# Design review: a two-helix minibinder against ComFB

The starting design is a 63-residue minibinder that lays two helices across a mostly helical face of its target, the competence protein ComFB.

Target sequence, possibly a single domain of the protein: MEVILVNKMEEVVKQMAEKMLPESGVCSCPRCLLDVLALALNSLPPKYVVTNIGNAVTNVDLDSSQWKANVTMAICNAINVVKSRPRHS

Starting design: SAMEEIGREILEEMAANGDRTVERARREGRSPAEVERLRRRGEEMVRRHARLFSELFRRLRAQ

The binder's first helix runs from target Met20 and Ser24 toward target Ser65 and Lys68. Its second helix travels back along the target helix that carries Gln66, Met73 and Cys76, bringing the binder's tail up to target Asn80 and Lys83.

All structures and binding effects here are computed, and none of these binders has been made or assayed. Each candidate is a single swap in the current lead, the best design so far, which at first is the starting design.

## 1. Ile10→Val

Ile10, in the binder's first helix, rests against target Lys68 and Ala69. Shortening it to valine is predicted to weaken binding. The candidate has no reliably modelled position on the target, so its contacts are unknown. Valine keeps the branched, nonpolar character but is a carbon smaller, and may leave the site underfilled.

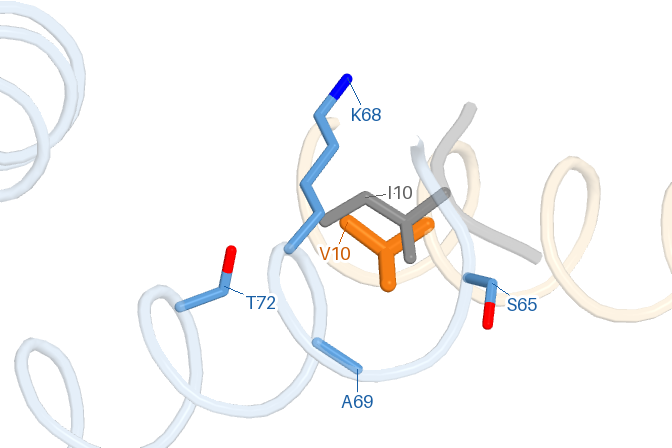
Ile10→Val, with the old side chain in gray, the new one in orange, and target Ser65, Lys68, Ala69 and Thr72 in blue. These views use one predicted model apiece and draw its polar contacts as dashes; the text goes by what most predictions agree on, which may be fewer bonds.

## 2. Ile10→Gln

The same isoleucine, beside target Lys68 and Ala69, becomes a longer, polar glutamine. This swap is predicted to weaken binding, and the bound arrangement is uncertain. An amide probably gives up water here without finding hydrogen bonds to compensate.

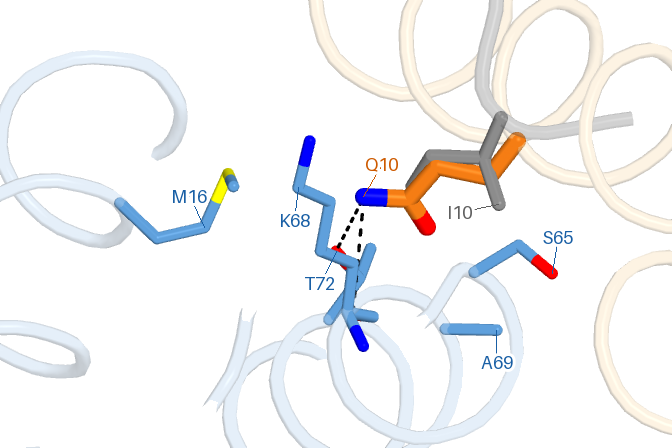
Ile10→Gln among target Met16, Ser65, Lys68, Ala69 and Thr72.

## 3. Ile10→Ser

Serine puts a small hydroxyl group where binder Ile10 meets target Lys68 and Ala69. Binding is predicted to weaken, with no dependable structure to inspect. Taken together, the variants at this position suggest a need for both bulk and nonpolar character, and Ile10 stays.

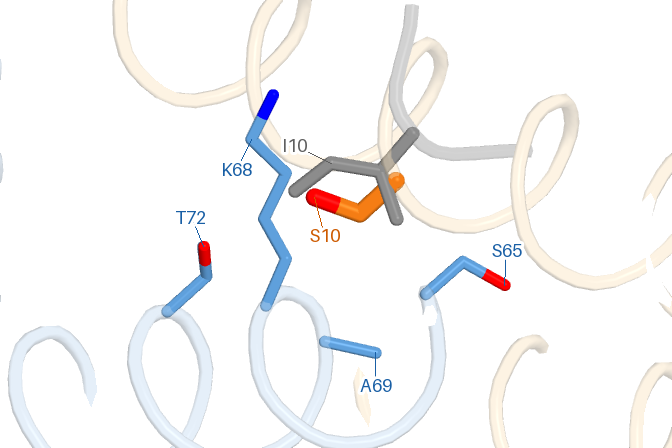
Ile10→Ser beside target Ser65, Lys68, Ala69 and Thr72.

## 4. Met3→Arg

Near the start of the binder's first helix, Met3 lies against target Met20 and Ser24. Arginine in its place is predicted to weaken binding sharply. The complex is too uncertain to assign contacts, but a charged group is plausibly a poor substitute for a flexible, nonpolar chain nestled against another methionine.

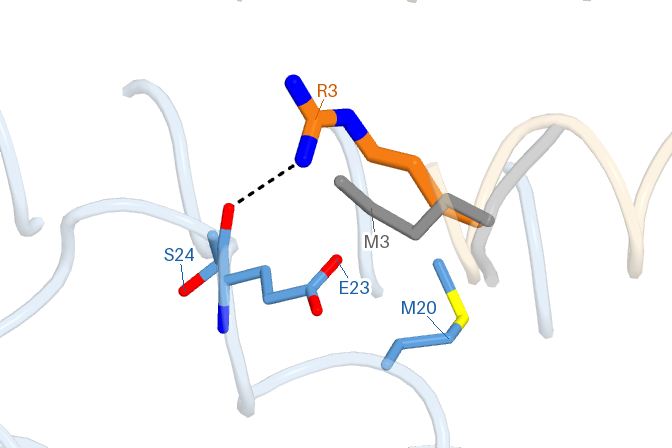
Met3→Arg with target Met20, Glu23 and Ser24.

## 5. Asn17→Tyr

Farther along that helix, binder Asn17 forms a hydrogen bond with target Ser65. The swap to tyrosine is predicted to weaken binding and leaves the binder's placement in doubt. Tyrosine can also form hydrogen bonds, but its ring may carry the hydroxyl well past the partner that asparagine reaches.

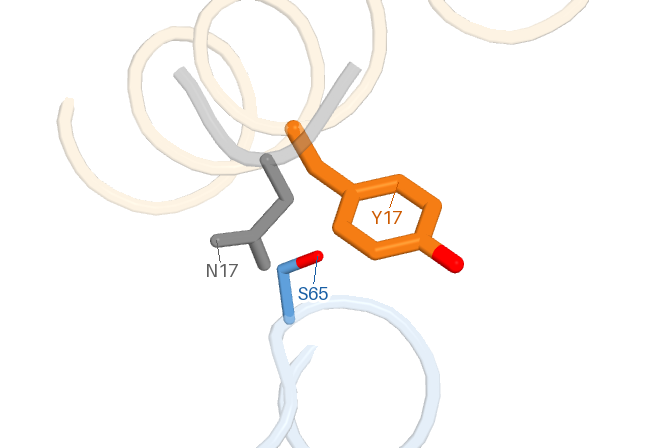
Asn17→Tyr next to target Ser65.

## 6. Leu60→Gln

Leu60, late in the binder's second helix, touches target Cys76, Ile79, Asn80 and Lys83, and its backbone hydrogen-bonds to that lysine. Glutamine here is predicted to weaken binding. No trustworthy complex emerges, though a polar amide would seem ill suited to the nonpolar surface of target Cys76 and Ile79.

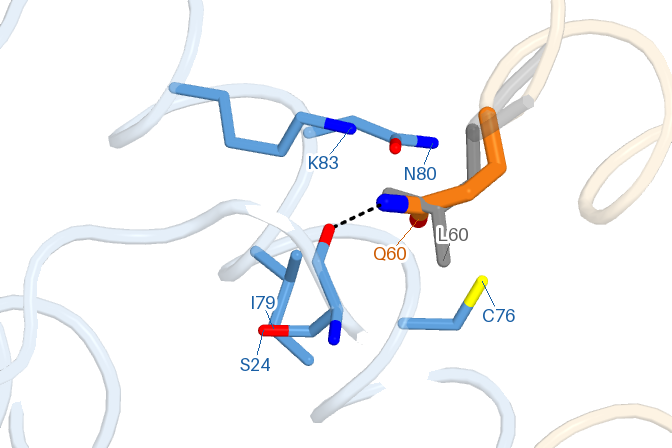
Leu60→Gln among target Ser24, Cys76, Ile79, Asn80 and Lys83.

## 7. Ile6→Gln

In the binder's first helix, Ile6 leans on target Met16 and Lys19. Replacing it with glutamine is predicted to weaken binding, and where the new side chain would sit is unresolved. The methionine and the hydrocarbon stem of the lysine likely prefer a nonpolar neighbor.

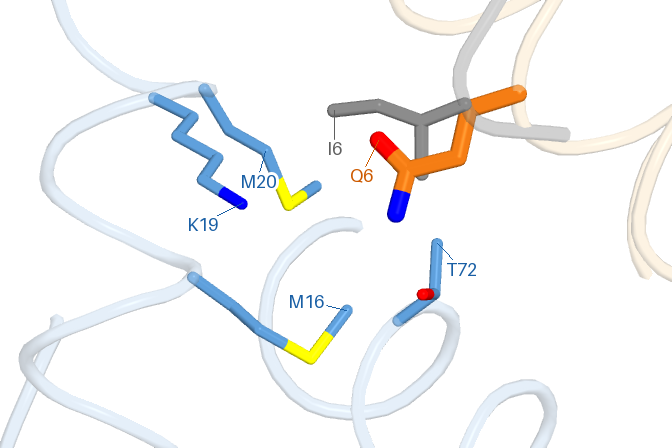
Ile6→Gln with target Met16, Lys19, Met20 and Thr72.

## 8. Glu13→Leu

Binder Glu13 reaches from the first helix to form a salt bridge with target Lys68. With leucine there, binding is predicted to weaken. The modelled contacts are unreliable, but leucine cannot pair with a positive charge, which makes loss of the bridge the likely cost.

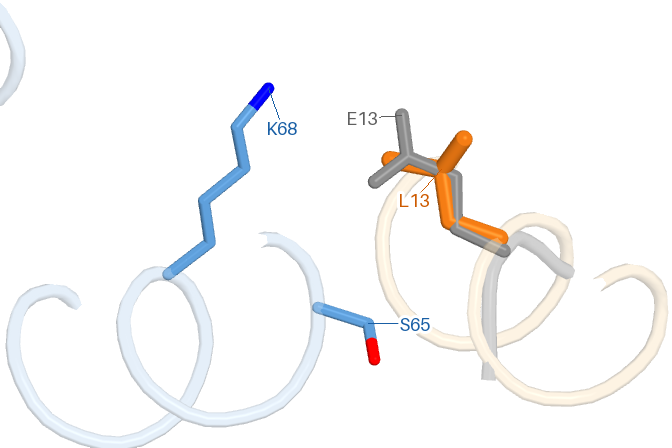
Glu13→Leu beside target Ser65 and Lys68.

## 9. His49→Arg

His49, in the binder's second helix, hydrogen-bonds to target Gln66. Arginine is predicted to weaken binding, and the candidate settles into no convincing orientation. Its longer, more mobile side chain may struggle to reproduce the bond made by the compact histidine ring.

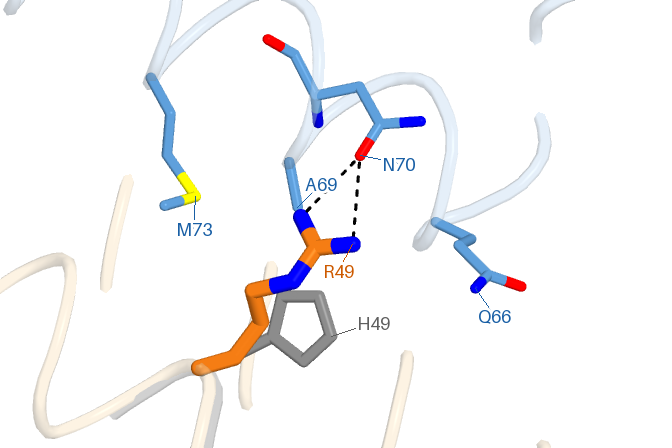
His49→Arg with target Gln66, Ala69, Asn70 and Met73.

## 10. Phe53→Leu

One turn along, binder Phe53 covers target Ala69, Thr72 and Met73 in the middle of the interface. The swap to leucine is predicted to weaken binding greatly, so the starting design remains the current lead. There is no secure model of the new contacts. Since leucine is also hydrophobic, the ring's size and flat shape are probably what matter.

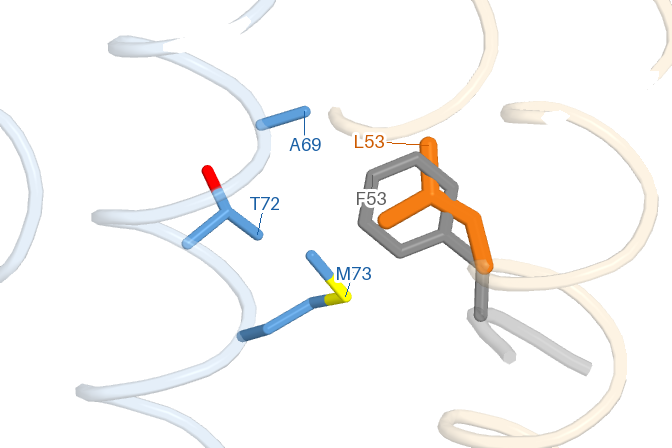
Phe53→Leu against target Ala69, Thr72 and Met73.

## 11. Gln63→Asn

The binder ends in a loop at Gln63, which hydrogen-bonds to target Asn80 and rests on target Lys83. Asparagine, the same amide on a shorter stem, is predicted to strengthen binding greatly, and this candidate becomes the current lead.

Asn63 stays against target Lys83 while hydrogen-bonding to the backbone of target Asn80 and to target Ser84. The shorter reach appears to align the amide with the end of the target helix, and leaves less flexibility to lose on binding.

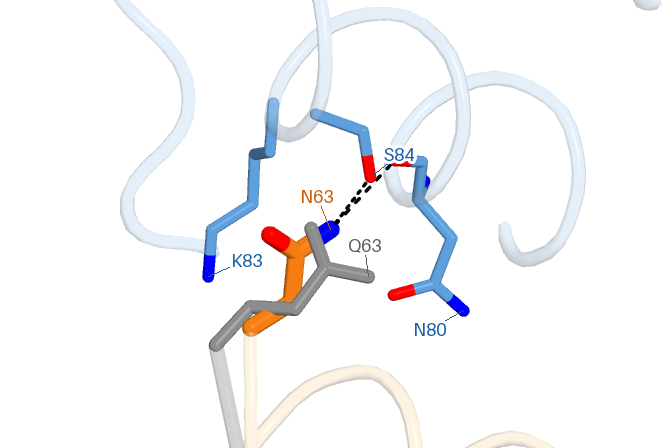
Gln63→Asn with target Asn80, Lys83 and Ser84.

## 12. Met45→Gln

Met45, in the binder's second helix, only grazes target Gln66. Glutamine is predicted to strengthen binding, and it joins Asn63 in the current lead. The new amide hydrogen-bonds to target Gln66, so the gain probably comes from turning a marginal contact into a specific polar one with a side chain of similar length.

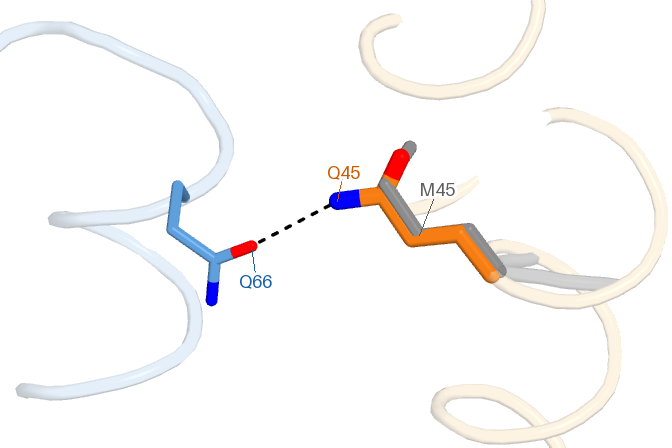
Met45→Gln next to target Gln66.

## 13. Ala2→Lys

In the current lead, the backbone of Ala2 hydrogen-bonds to Glu23 in a target loop. Lysine is predicted to leave binding essentially unchanged and is not carried forward. Lys2 lies against target Lys19 in place of that bond, and binder Phe53 picks up a contact with target Thr72 relative to the current lead. These gains and losses may simply cancel.

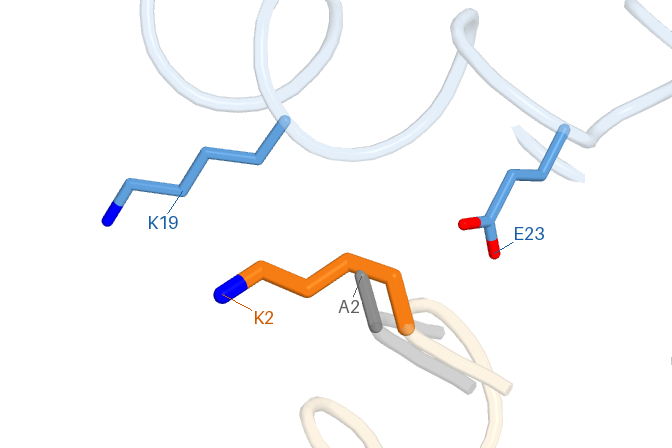
Ala2→Lys with target Lys19 and Glu23.

## 14. Phe57→Ala

Phe57, in the binder's second helix, sits on target Cys76. Cutting it back to alanine is predicted to weaken binding severely.

Ala57 makes no lasting contact with the target. Binder Met3 also loses its hold on target Met20 and Ser24, and binder Asn63 loses its bond to target Ser84. A contact from binder Phe53 to target Thr72 and a hydrogen bond from binder Arg59 to target Asn77 appear but do not compensate. The spread of the losses suggests that the ring helps seat both ends of the binder.

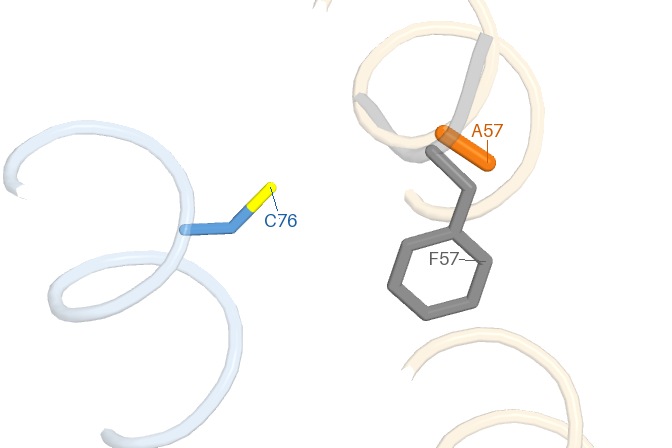
Phe57→Ala beside target Cys76.

## 15. Ala2→His

Histidine replaces binder Ala2, whose backbone bonds to target Glu23. Binding is predicted to weaken, so alanine stays. His2 hydrogen-bonds to the backbone of target Lys19 instead. Binder Ile10 and Phe53 gain contact with target Thr72, while binder Ile6 parts from target Met16. Lysine gives up the Glu23 bond with no net penalty, so disturbed packing along the first helix is the likelier cause.

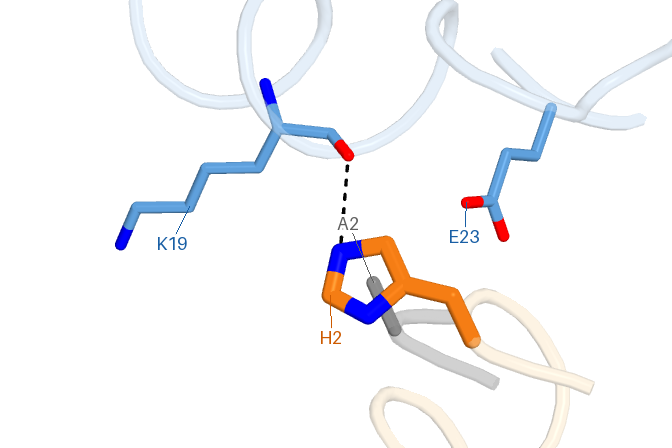
Ala2→His with target Lys19 and Glu23.

## 16. Leu60→Val

In the current lead, Leu60 touches target Ser24, Cys76, Ile79, Asn80 and Lys83, and its backbone hydrogen-bonds to Asn80 and Lys83. Valine is predicted to strengthen binding and enters the current lead alongside Gln45 and Asn63.

Val60 keeps those backbone bonds and the contacts with target Ser24, Cys76 and Ile79, but no longer presses on Asn80 or Lys83. Binder Phe57 now reaches target Thr72. A smaller side chain may let the helix settle more comfortably, provided it is nonpolar, as the glutamine tried here is not.

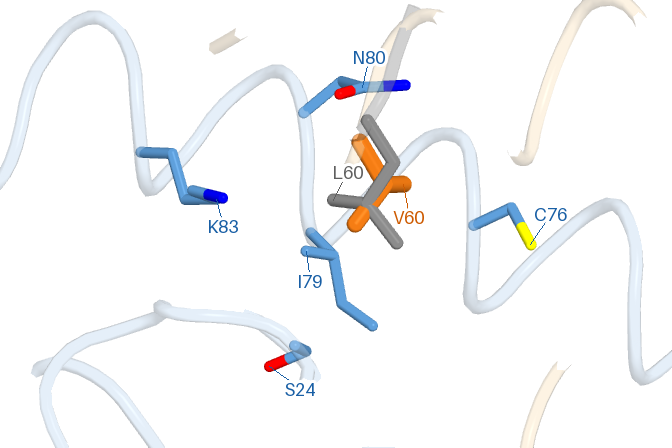
Leu60→Val among target Ser24, Cys76, Ile79, Asn80 and Lys83.

## 17. Glu13→Val

Glu13 of the current lead touches target Ser65 as well as forming its salt bridge with target Lys68. Valine is predicted to weaken binding by a wide margin and is not kept. Val13 still meets Ser65, but the bridge is gone. As with leucine, the missing charge is the probable cause, and valine's lower preference for helices may add to it.

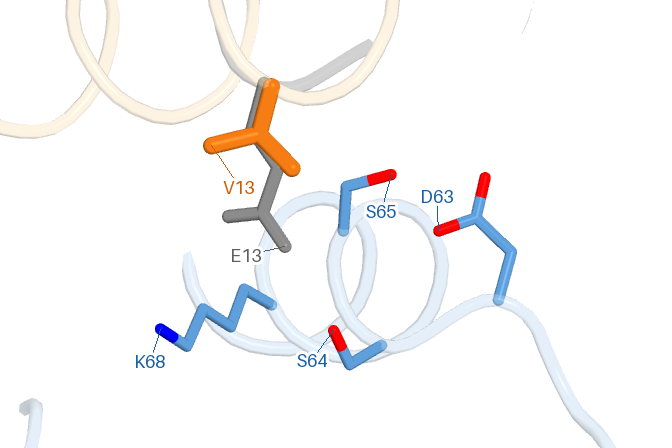
Glu13→Val with target Asp63, Ser64, Ser65 and Lys68.

## The best design and what the predictions favor

The best design is candidate 16, which carries Met45→Gln + Leu60→Val + Gln63→Asn. Together these swaps are predicted to strengthen binding greatly over the start, and the interface is modelled with confidence.

Final design: SAMEEIGREILEEMAANGDRTVERARREGRSPAEVERLRRRGEEQVRRHARLFSELFRRVRAN

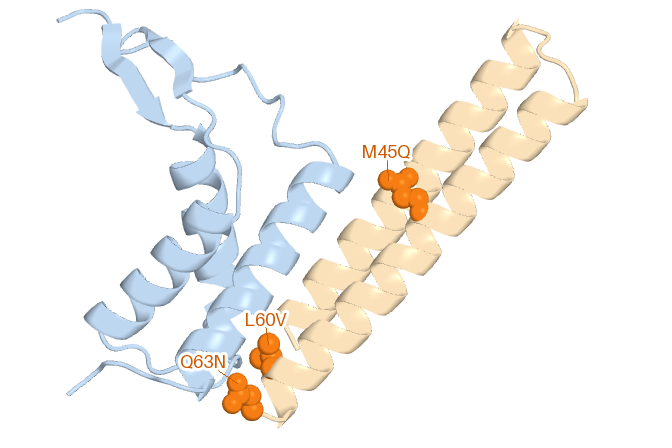
The whole final complex, with ComFB in pale blue, the binder in pale orange, and the side chains of Met45→Gln + Leu60→Val + Gln63→Asn as orange spheres.

The predictions favor a nonpolar center built from both binder helices. In the second helix, that means aromatic Phe53 and Phe57 over target Ala69, Thr72, Met73 and Cys76, and a compact valine at position 60 beside target Ile79. Binder Leu52 and Leu56 share this surface, though no swap probes them. In the first helix, Met3, Ile6 and Ile10 supply hydrophobic bulk against target Met20, Met16 and Ala69, respectively.

Around that center, the predictions favor polar side chains matched to their partners in charge and reach: Glu13 for target Lys68, Asn17 for target Ser65, Gln45 and His49 for target Gln66, and the short amide of Asn63 for target Asn80 and Ser84. At binder position 2, alanine suffices and lysine is tolerated, while histidine is disfavored.

The changes to avoid most, on these predictions, are shrinking either of those phenylalanines, putting arginine at binder position 3 and trading Glu13 for a nonpolar residue. Polar side chains at positions 6, 10 and 60, a smaller one at 10, and longer ones at 17 and 49 also fare worse, although the structural reasons there are less certain.